# Designing a minibinder for H/ACA ribonucleoprotein complex subunit 2

The target is eukaryotic H/ACA ribonucleoprotein complex subunit 2.

Target sequence: MEVDTEPAAVERALLTSPLAHPLAEDKLTKKALKVVKKAAKKRHVKRGVREVVKALRKGEKGVVIIAGDISPMDVISHLPVLCEDHSVPYCFVPSKEDLGAAGRTKRPTSCVMIVPGGGQRKSEDTSDYQEGYDECRKAMAKLNAAMTV

Starting binder, the first template: SEDERQRKEIRREFNKVIKRIDRLIERTKKLLKKHPHKRYYFRSYILTLKNYKELSKKIKKAKESVDVLREALRIMRNATDRLEKQIDEIAAQ

Every structure and every effect on binding described here is predicted by computer, not measured.

## Mutant 1

Should we expect Leu55→Arg/Leu83→Phe to boost binding?

Result: No, expect a decline. In the binder's second helix, Leu55 rests against target Leu14. Arginine reaches instead to target Val3, Val10 and the Asp4 backbone, while binder Met76 also loses Leu14. Phe83, in the third helix, keeps leucine's contact with target Pro18. Uncovering the hydrophobic Leu14 may be the cost.

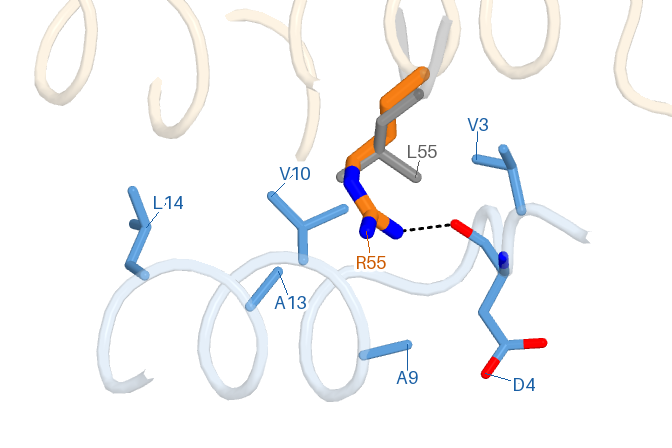
Leu55→Arg near target Val3, Asp4, Val10 and Leu14, with the old side chain gray, the new one orange and target residues blue. Here and below, any dashes link polar atoms that lie close in one sampled model; the text follows the consensus of the predictions, so the two can differ.

## Mutant 2

What is the call on Arg39→Lys/Leu47→Gln/Thr48→Leu: keep, cut or indifferent?

Result: Cut; predicted binding worsens sharply, and the binder cannot be placed reliably. In the template's second helix, Arg39 pairs with target Glu84 and Asp85, Leu47 lies against target His21, Met147 and Val149, and Thr48 hydrogen-bonds to target His21 and the Pro18 backbone. Lysine preserves the charge, so the likelier causes are a polar glutamine on a largely greasy patch and the missing hydroxyl at 48.

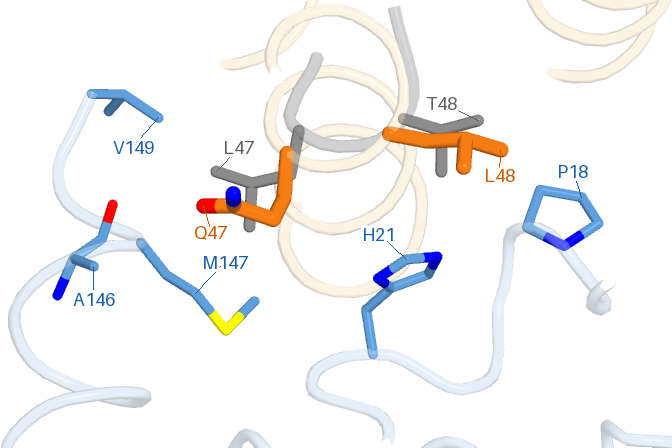
Thr48→Leu and Leu47→Gln near target Pro18, His21, Met147 and Val149.

## Mutant 3

How, does Tyr41→Asn/Leu83→Ile change binding?

Result: It erodes predicted binding. Binder Tyr41 touches target Leu19 and hydrogen-bonds to target Asp74 and Ser77; the shorter asparagine keeps only Leu19. Ile83 still meets target Pro18, though it branches closer to the backbone than leucine. The lost bonds are the visible change, but that does not make them the cause.

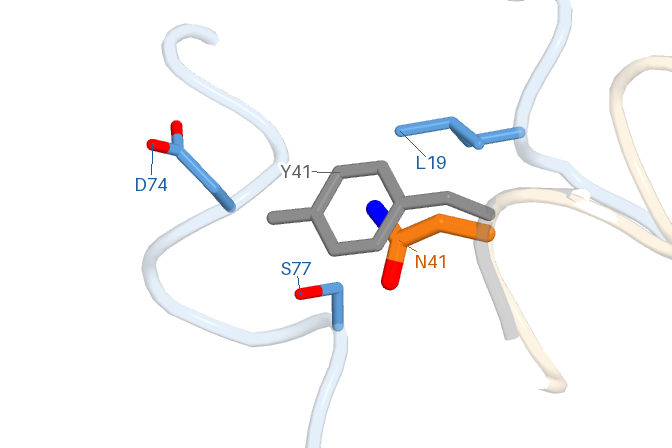
Tyr41→Asn near target Leu19, Asp74 and Ser77.

## Mutant 4

Is Thr48→Ile/Leu55→Ile likely to strengthen binding?

Result: No, a drop is predicted. Isoleucine branches like threonine but has no hydroxyl. Binder position 48 gives up its hydrogen bonds to target Pro18 and His21 and touches Ser17 and Leu19 instead, while binder Tyr45 loses target Pro18 and Leu19. Ile55 leaves target Leu14 for Val3. Either disturbance could account for the drop.

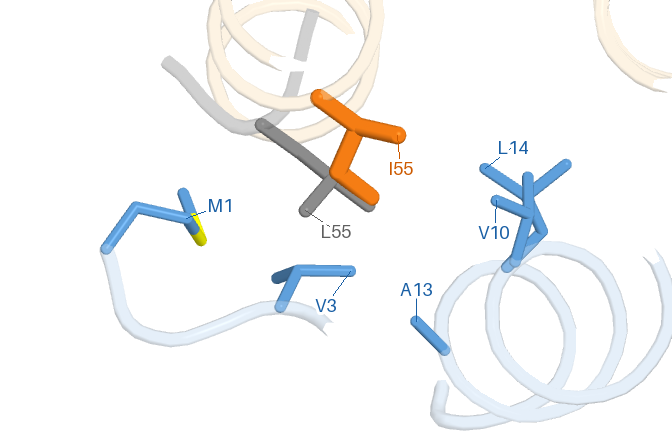
Leu55→Ile near target Val3, Val10 and Leu14.

## Mutant 5

Do we keep Arg43→Tyr/Lys58→Glu, cut it, or stay indifferent?

Result: Cut; modelled binding weakens. Binder Arg43 forms a salt bridge with target Glu84, hydrogen-bonds to target Tyr90, and lies along Met147 and Val149. Tyrosine retains only Met147. Glu58 settles against target Val3, which lysine only grazes. Removing a positive charge beside the target's acidic helix is a plausible explanation.

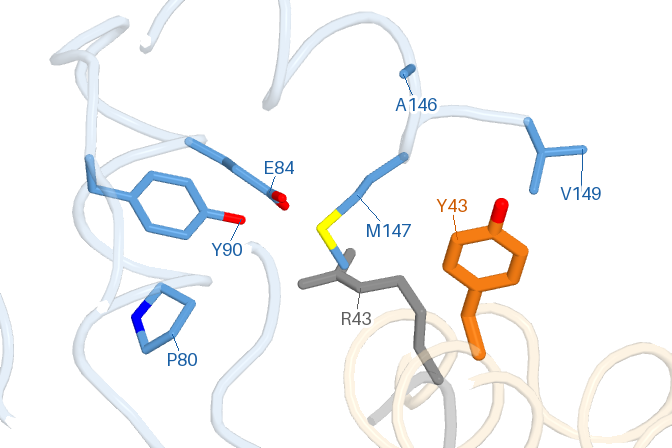
Arg43→Tyr near target Glu84, Tyr90, Met147 and Val149.

## Mutant 6

What does Tyr41→Lys/Ile59→Val do to binding?

Result: It leaves predicted binding about as is. Lys41 still touches target Leu19 and replaces tyrosine's hydrogen bonds with a salt bridge to target Asp74, a natural partner for its amine. The smaller Val59 keeps target Thr5 but loses Val10. These changes may offset each other or matter little. The template stays.

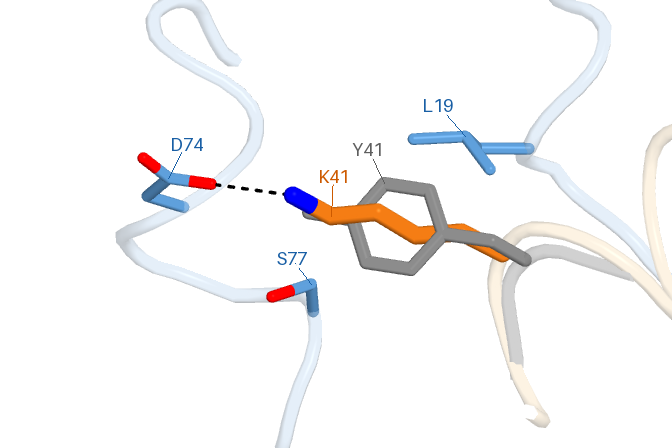
Tyr41→Lys near target Leu19, Asp74 and Ser77.

## Mutant 7

Should we expect tighter binding from Tyr45→Phe/Leu47→Tyr?

Result: No, expect a steep decline, with no dependable model of the complex. Binder Tyr45 covers target Pro18 and Leu19, which phenylalanine could in principle also do. Tyr47 brings a bulky, polar-tipped ring to where leucine fits against target His21, Met147 and Val149. That seems the more disruptive mutation, though the two are not separated.

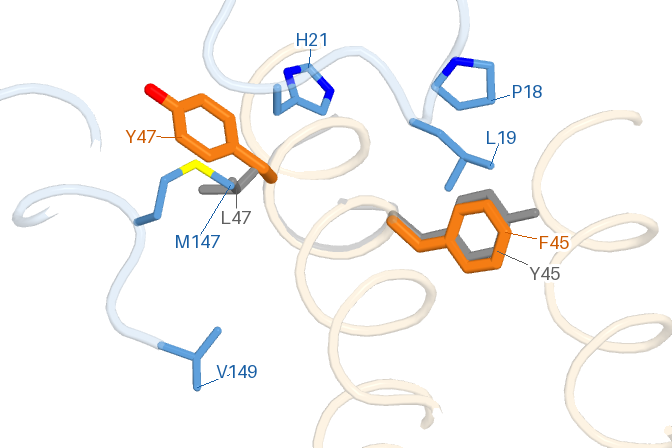
Leu47→Tyr and Tyr45→Phe near target Pro18, Leu19, His21, Met147 and Val149.

## Mutant 8

Keep, cut or indifferent: where does Tyr41→His/Glu64→Arg/Ala79→Met fall?

Result: Indifferent; predicted binding is about flat, and the template stays. His41 holds only target Leu19. In the binder's loop, position 64 trades a hydrogen bond to target Thr5 for a salt bridge with Asp4. Met79 adds target Ala13 to its Leu14 contact, while binder Tyr52 and Leu55 lose Leu14, so methionine may be standing in for them. Tyr41's hydrogen bonds look dispensable, which shifts some suspicion in mutant 3 to Ile83.

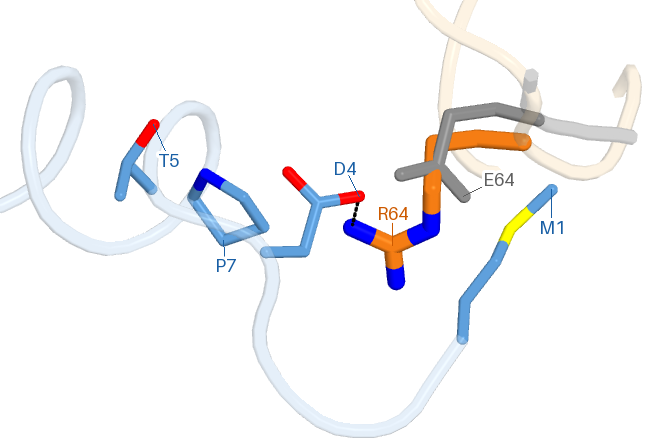
Glu64→Arg near target Asp4 and Thr5.

## Mutant 9

How does binding respond to Lys29→Arg/Arg39→Ala?

Result: In the model it hardly changes, so the template stands. Position 29, in the binder's first helix, only brushes target Val149 with either side chain. Ala39 gives up arginine's contact with target Val81 and its salt bridges to Glu84 and Asp85, though binder Tyr40 picks up Val81. Salt bridges exposed to water often contribute little, and that may be true of these.

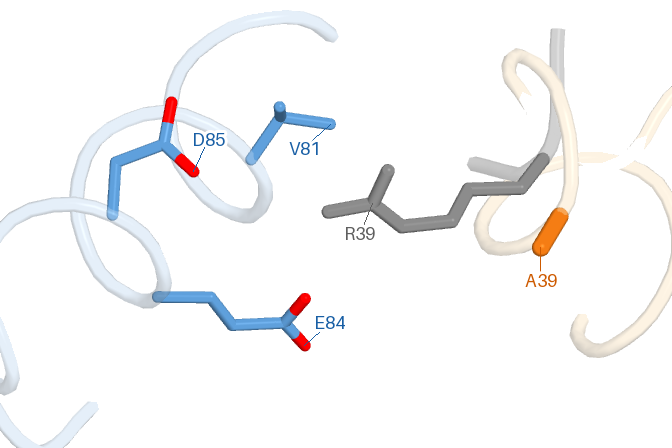
Arg39→Ala near target Val81, Glu84 and Asp85.

## Mutant 10

Can we expect a boost from Ser44→Ile/Glu64→Ala?

Result: No, a large loss is predicted, and the binder's position becomes uncertain. Binder Ser44 sits against target Leu19, amid the second helix's contacts, where a branched isoleucine may not fit. Ala64 cannot hydrogen-bond to target Thr5, but mutant 8 loses that bond without evident harm, so crowding at 44 is the stronger suspect.

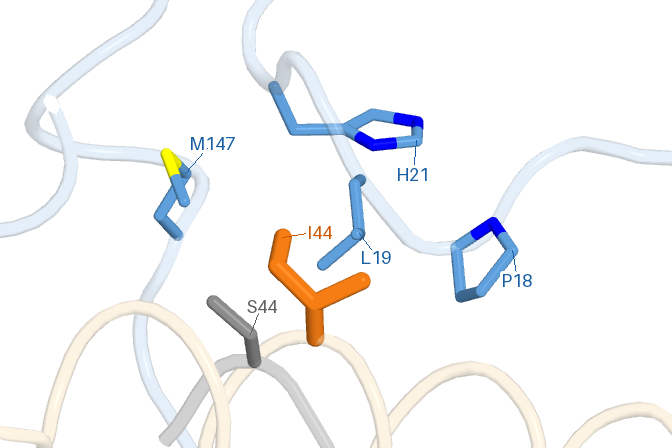
Ser44→Ile near target Pro18, Leu19 and His21.

## Mutant 11

What is the verdict on Asn51→Asp/Val68→Lys: keep, cut or indifferent?

Result: Keep; predicted binding improves, and this becomes the template. Val68, in the binder's third helix, touches target Pro7; the longer lysine also reaches Glu6, and binder Glu64 now nestles against target Thr5. Asp51, like asparagine, only skims target His21. A positive side chain plausibly suits the target's acidic N-terminal stretch, although Asp51 may share the credit.

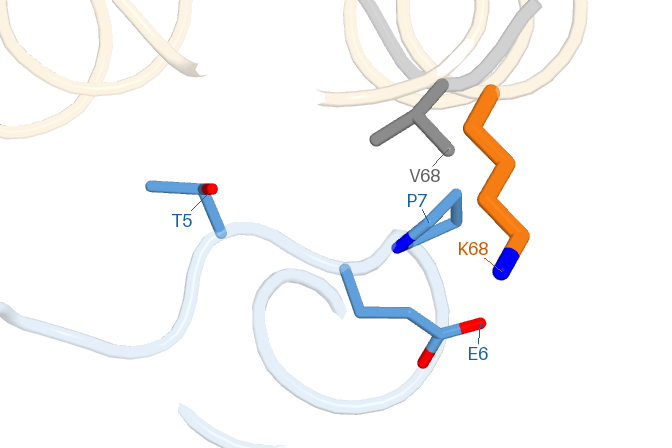
Val68→Lys near target Thr5, Glu6 and Pro7.

## Mutant 12

Briefly, what is the effect of Arg43→Lys/Ala72→Leu?

Result: It weakens predicted binding. Lys43 keeps the positive charge but loses the salt bridge to target Glu84, bonding instead to the Met147 backbone. Arginine's reach and broad tip may therefore matter. Leu72 presses on target Pro7 and Val10, where alanine scarcely reaches Pro7, and binder Ile59 loses target Thr5. The added bulk may be displacing a neighbor.

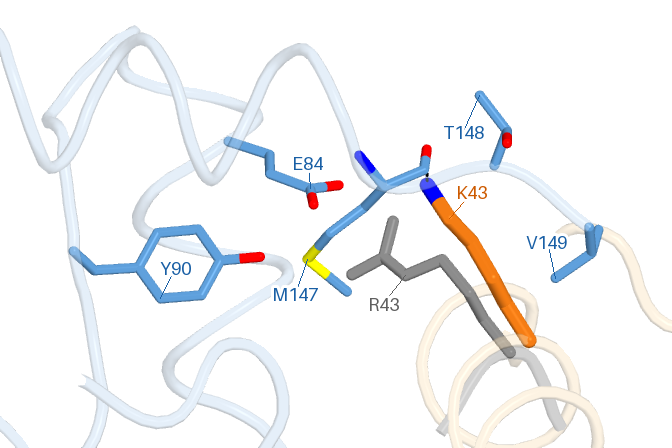
Arg43→Lys near target Glu84, Tyr90, Met147 and Val149.

## Mutant 13

Should Thr48→Lys/Glu64→Arg be expected to help binding?

Result: No, expect a severe decline. Arg64 looks well matched, replacing a like-charge encounter with salt bridges to target Asp4 and Glu6. Lys48, however, still touches target Pro18 but loses the hydrogen bonds to its backbone and to His21. Since Arg64 is tolerated in mutant 8, the long, charged side chain at 48 is the probable cause.

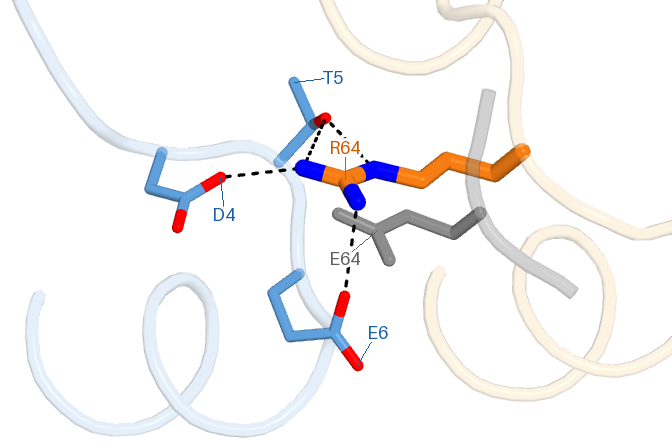
Glu64→Arg near target Asp4, Thr5 and Glu6.

## Mutant 14

Is Tyr40→Leu/Met76→Ile one to keep, cut or shrug at?

Result: Cut; computed binding worsens. Binder Tyr40 spans target Leu19, Ser77, Pro80 and Phe92 and hydrogen-bonds to the Leu19 backbone. Leucine, lacking the ring and hydroxyl, retains only Ser77 and Pro80. Ile76 makes only glancing contact with target Val10 and Leu14, whereas methionine rests on Leu14. Both mutations thin the packing, and both may contribute.

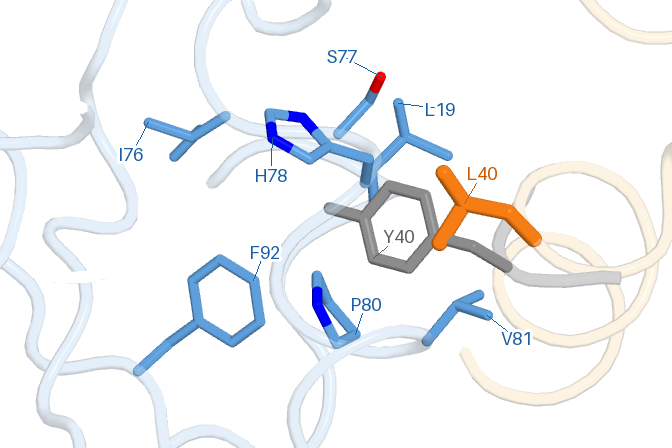
Tyr40→Leu near target Leu19, Ser77, Pro80 and Phe92.

## Mutant 15

How does Thr48→Ser/Gln86→Glu/Ile90→Lys change binding?

Result: It boosts predicted binding, and this mutant takes over as the template. Ser48 keeps threonine's hydroxyl and its bonds to target His21 and the Pro18 backbone. Glu86 remains marginal, near target Pro18 and Leu19. Binder Lys90 forms a salt bridge with target Asp74, where isoleucine has no lasting contact, and binder Lys68 now pairs with target Glu6. The added charge pairs may explain the gain, but no mutation is isolated.

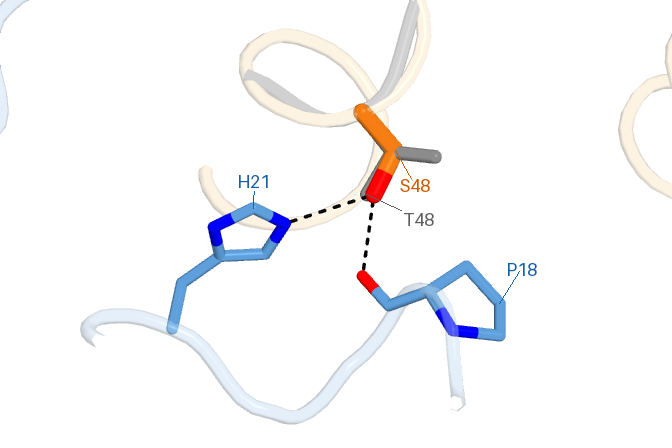
Thr48→Ser near target Pro18 and His21.

## Mutant 16

Is a boost in binding likely with Leu47→Phe/Ala72→Phe?

Result: No, a decline is predicted. Phe47 keeps leucine's partners and adds target Thr148. Phe72 spreads over target Glu6, Pro7 and Val10. Yet binder Ile59 and Ala62 both lose target Thr5, and Ile59 also trades Val10 for Val3. As in mutant 12, bulk at 72 may disturb the grip on the target's N-terminus, though Phe47 could also fit poorly.

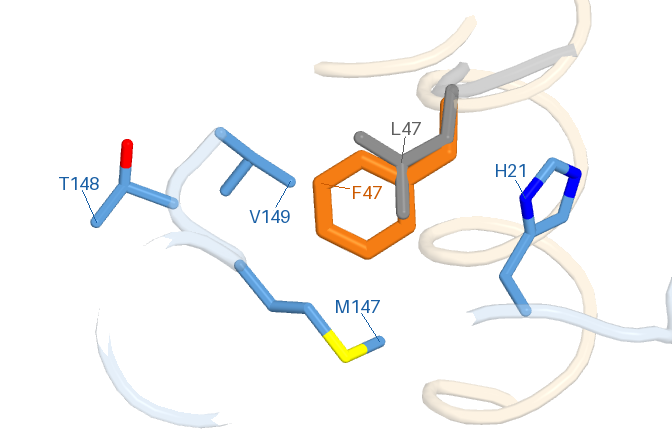
Leu47→Phe near target His21, Met147, Thr148 and Val149.

## Mutant 17

What call does Asp51→Trp/Tyr52→Glu/Lys58→Leu earn: keep, cut or indifferent?

Result: Cut; predicted binding falls a long way. Trp51 extends aspartate's contact with target Met1 to Val3 and the Ala13 backbone. But Glu52 hardly reaches target Leu14, which tyrosine covers, and Leu58 gives up lysine's hold on target Thr5 and the Val3 backbone for Met1. Putting a charge in place of a ring beside Leu14 is a likely contributor.

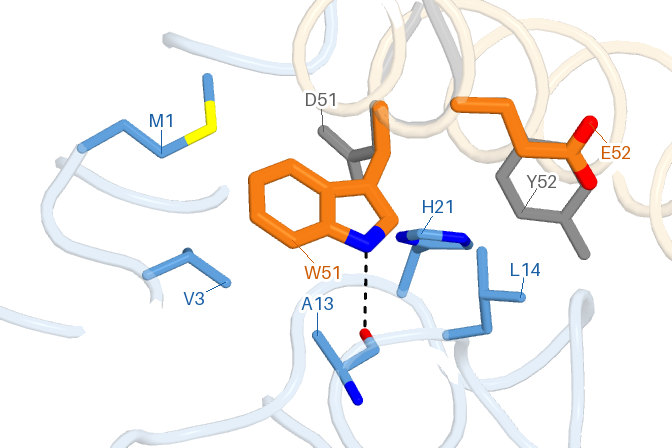
Asp51→Trp and Tyr52→Glu near target Met1, Val3, Ala13 and Leu14.

## What the target wants

The best design is mutant 15, which carries Thr48→Ser/Asn51→Asp/Val68→Lys/Gln86→Glu/Ile90→Lys. Its modelled interface is confident, and it is predicted to bind far better than the starting design.

Final sequence: SEDERQRKEIRREFNKVIKRIDRLIERTKKLLKKHPHKRYYFRSYILSLKDYKELSKKIKKAKESVDKLREALRIMRNATDRLEKEIDEKAAQ

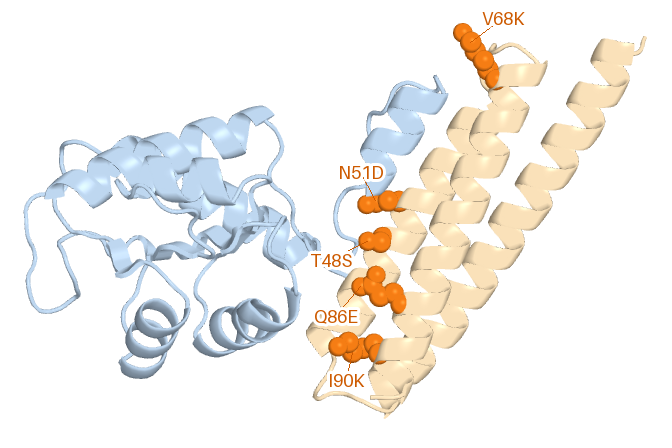
The whole final complex, with the target pale blue, the binder pale orange and side chains that differ from the start as orange spheres.

Because the mutations come in groups, preferences at single positions are inferences. The predictions favor leaving the core of the binder's second helix much as it is. That means Tyr40 across target Leu19, Pro80 and Phe92, Arg43 reaching target Glu84, a small Ser44 against target Leu19, and Leu47 on target His21, Met147 and Val149. Position 48 appears to need a small hydroxyl side chain, serine or threonine, for target His21 and the Pro18 backbone.

They also favor hydrophobic cover on target Leu14, supplied by binder Tyr52, Leu55 and Met76, and on target Pro18, from Tyr45 and Leu83. At the edges, lysines at binder positions 68 and 90, facing target Glu6 and Asp74, accompany the gains. Binder positions 39 and 41 seem more forgiving.

The predictions argue against bulk at 44 and 72, polar or aromatic replacements at 47, side chains without a hydroxyl at 48, and charges beside target Leu14. Extra contacts do not reliably help when they come at the expense of these existing fits.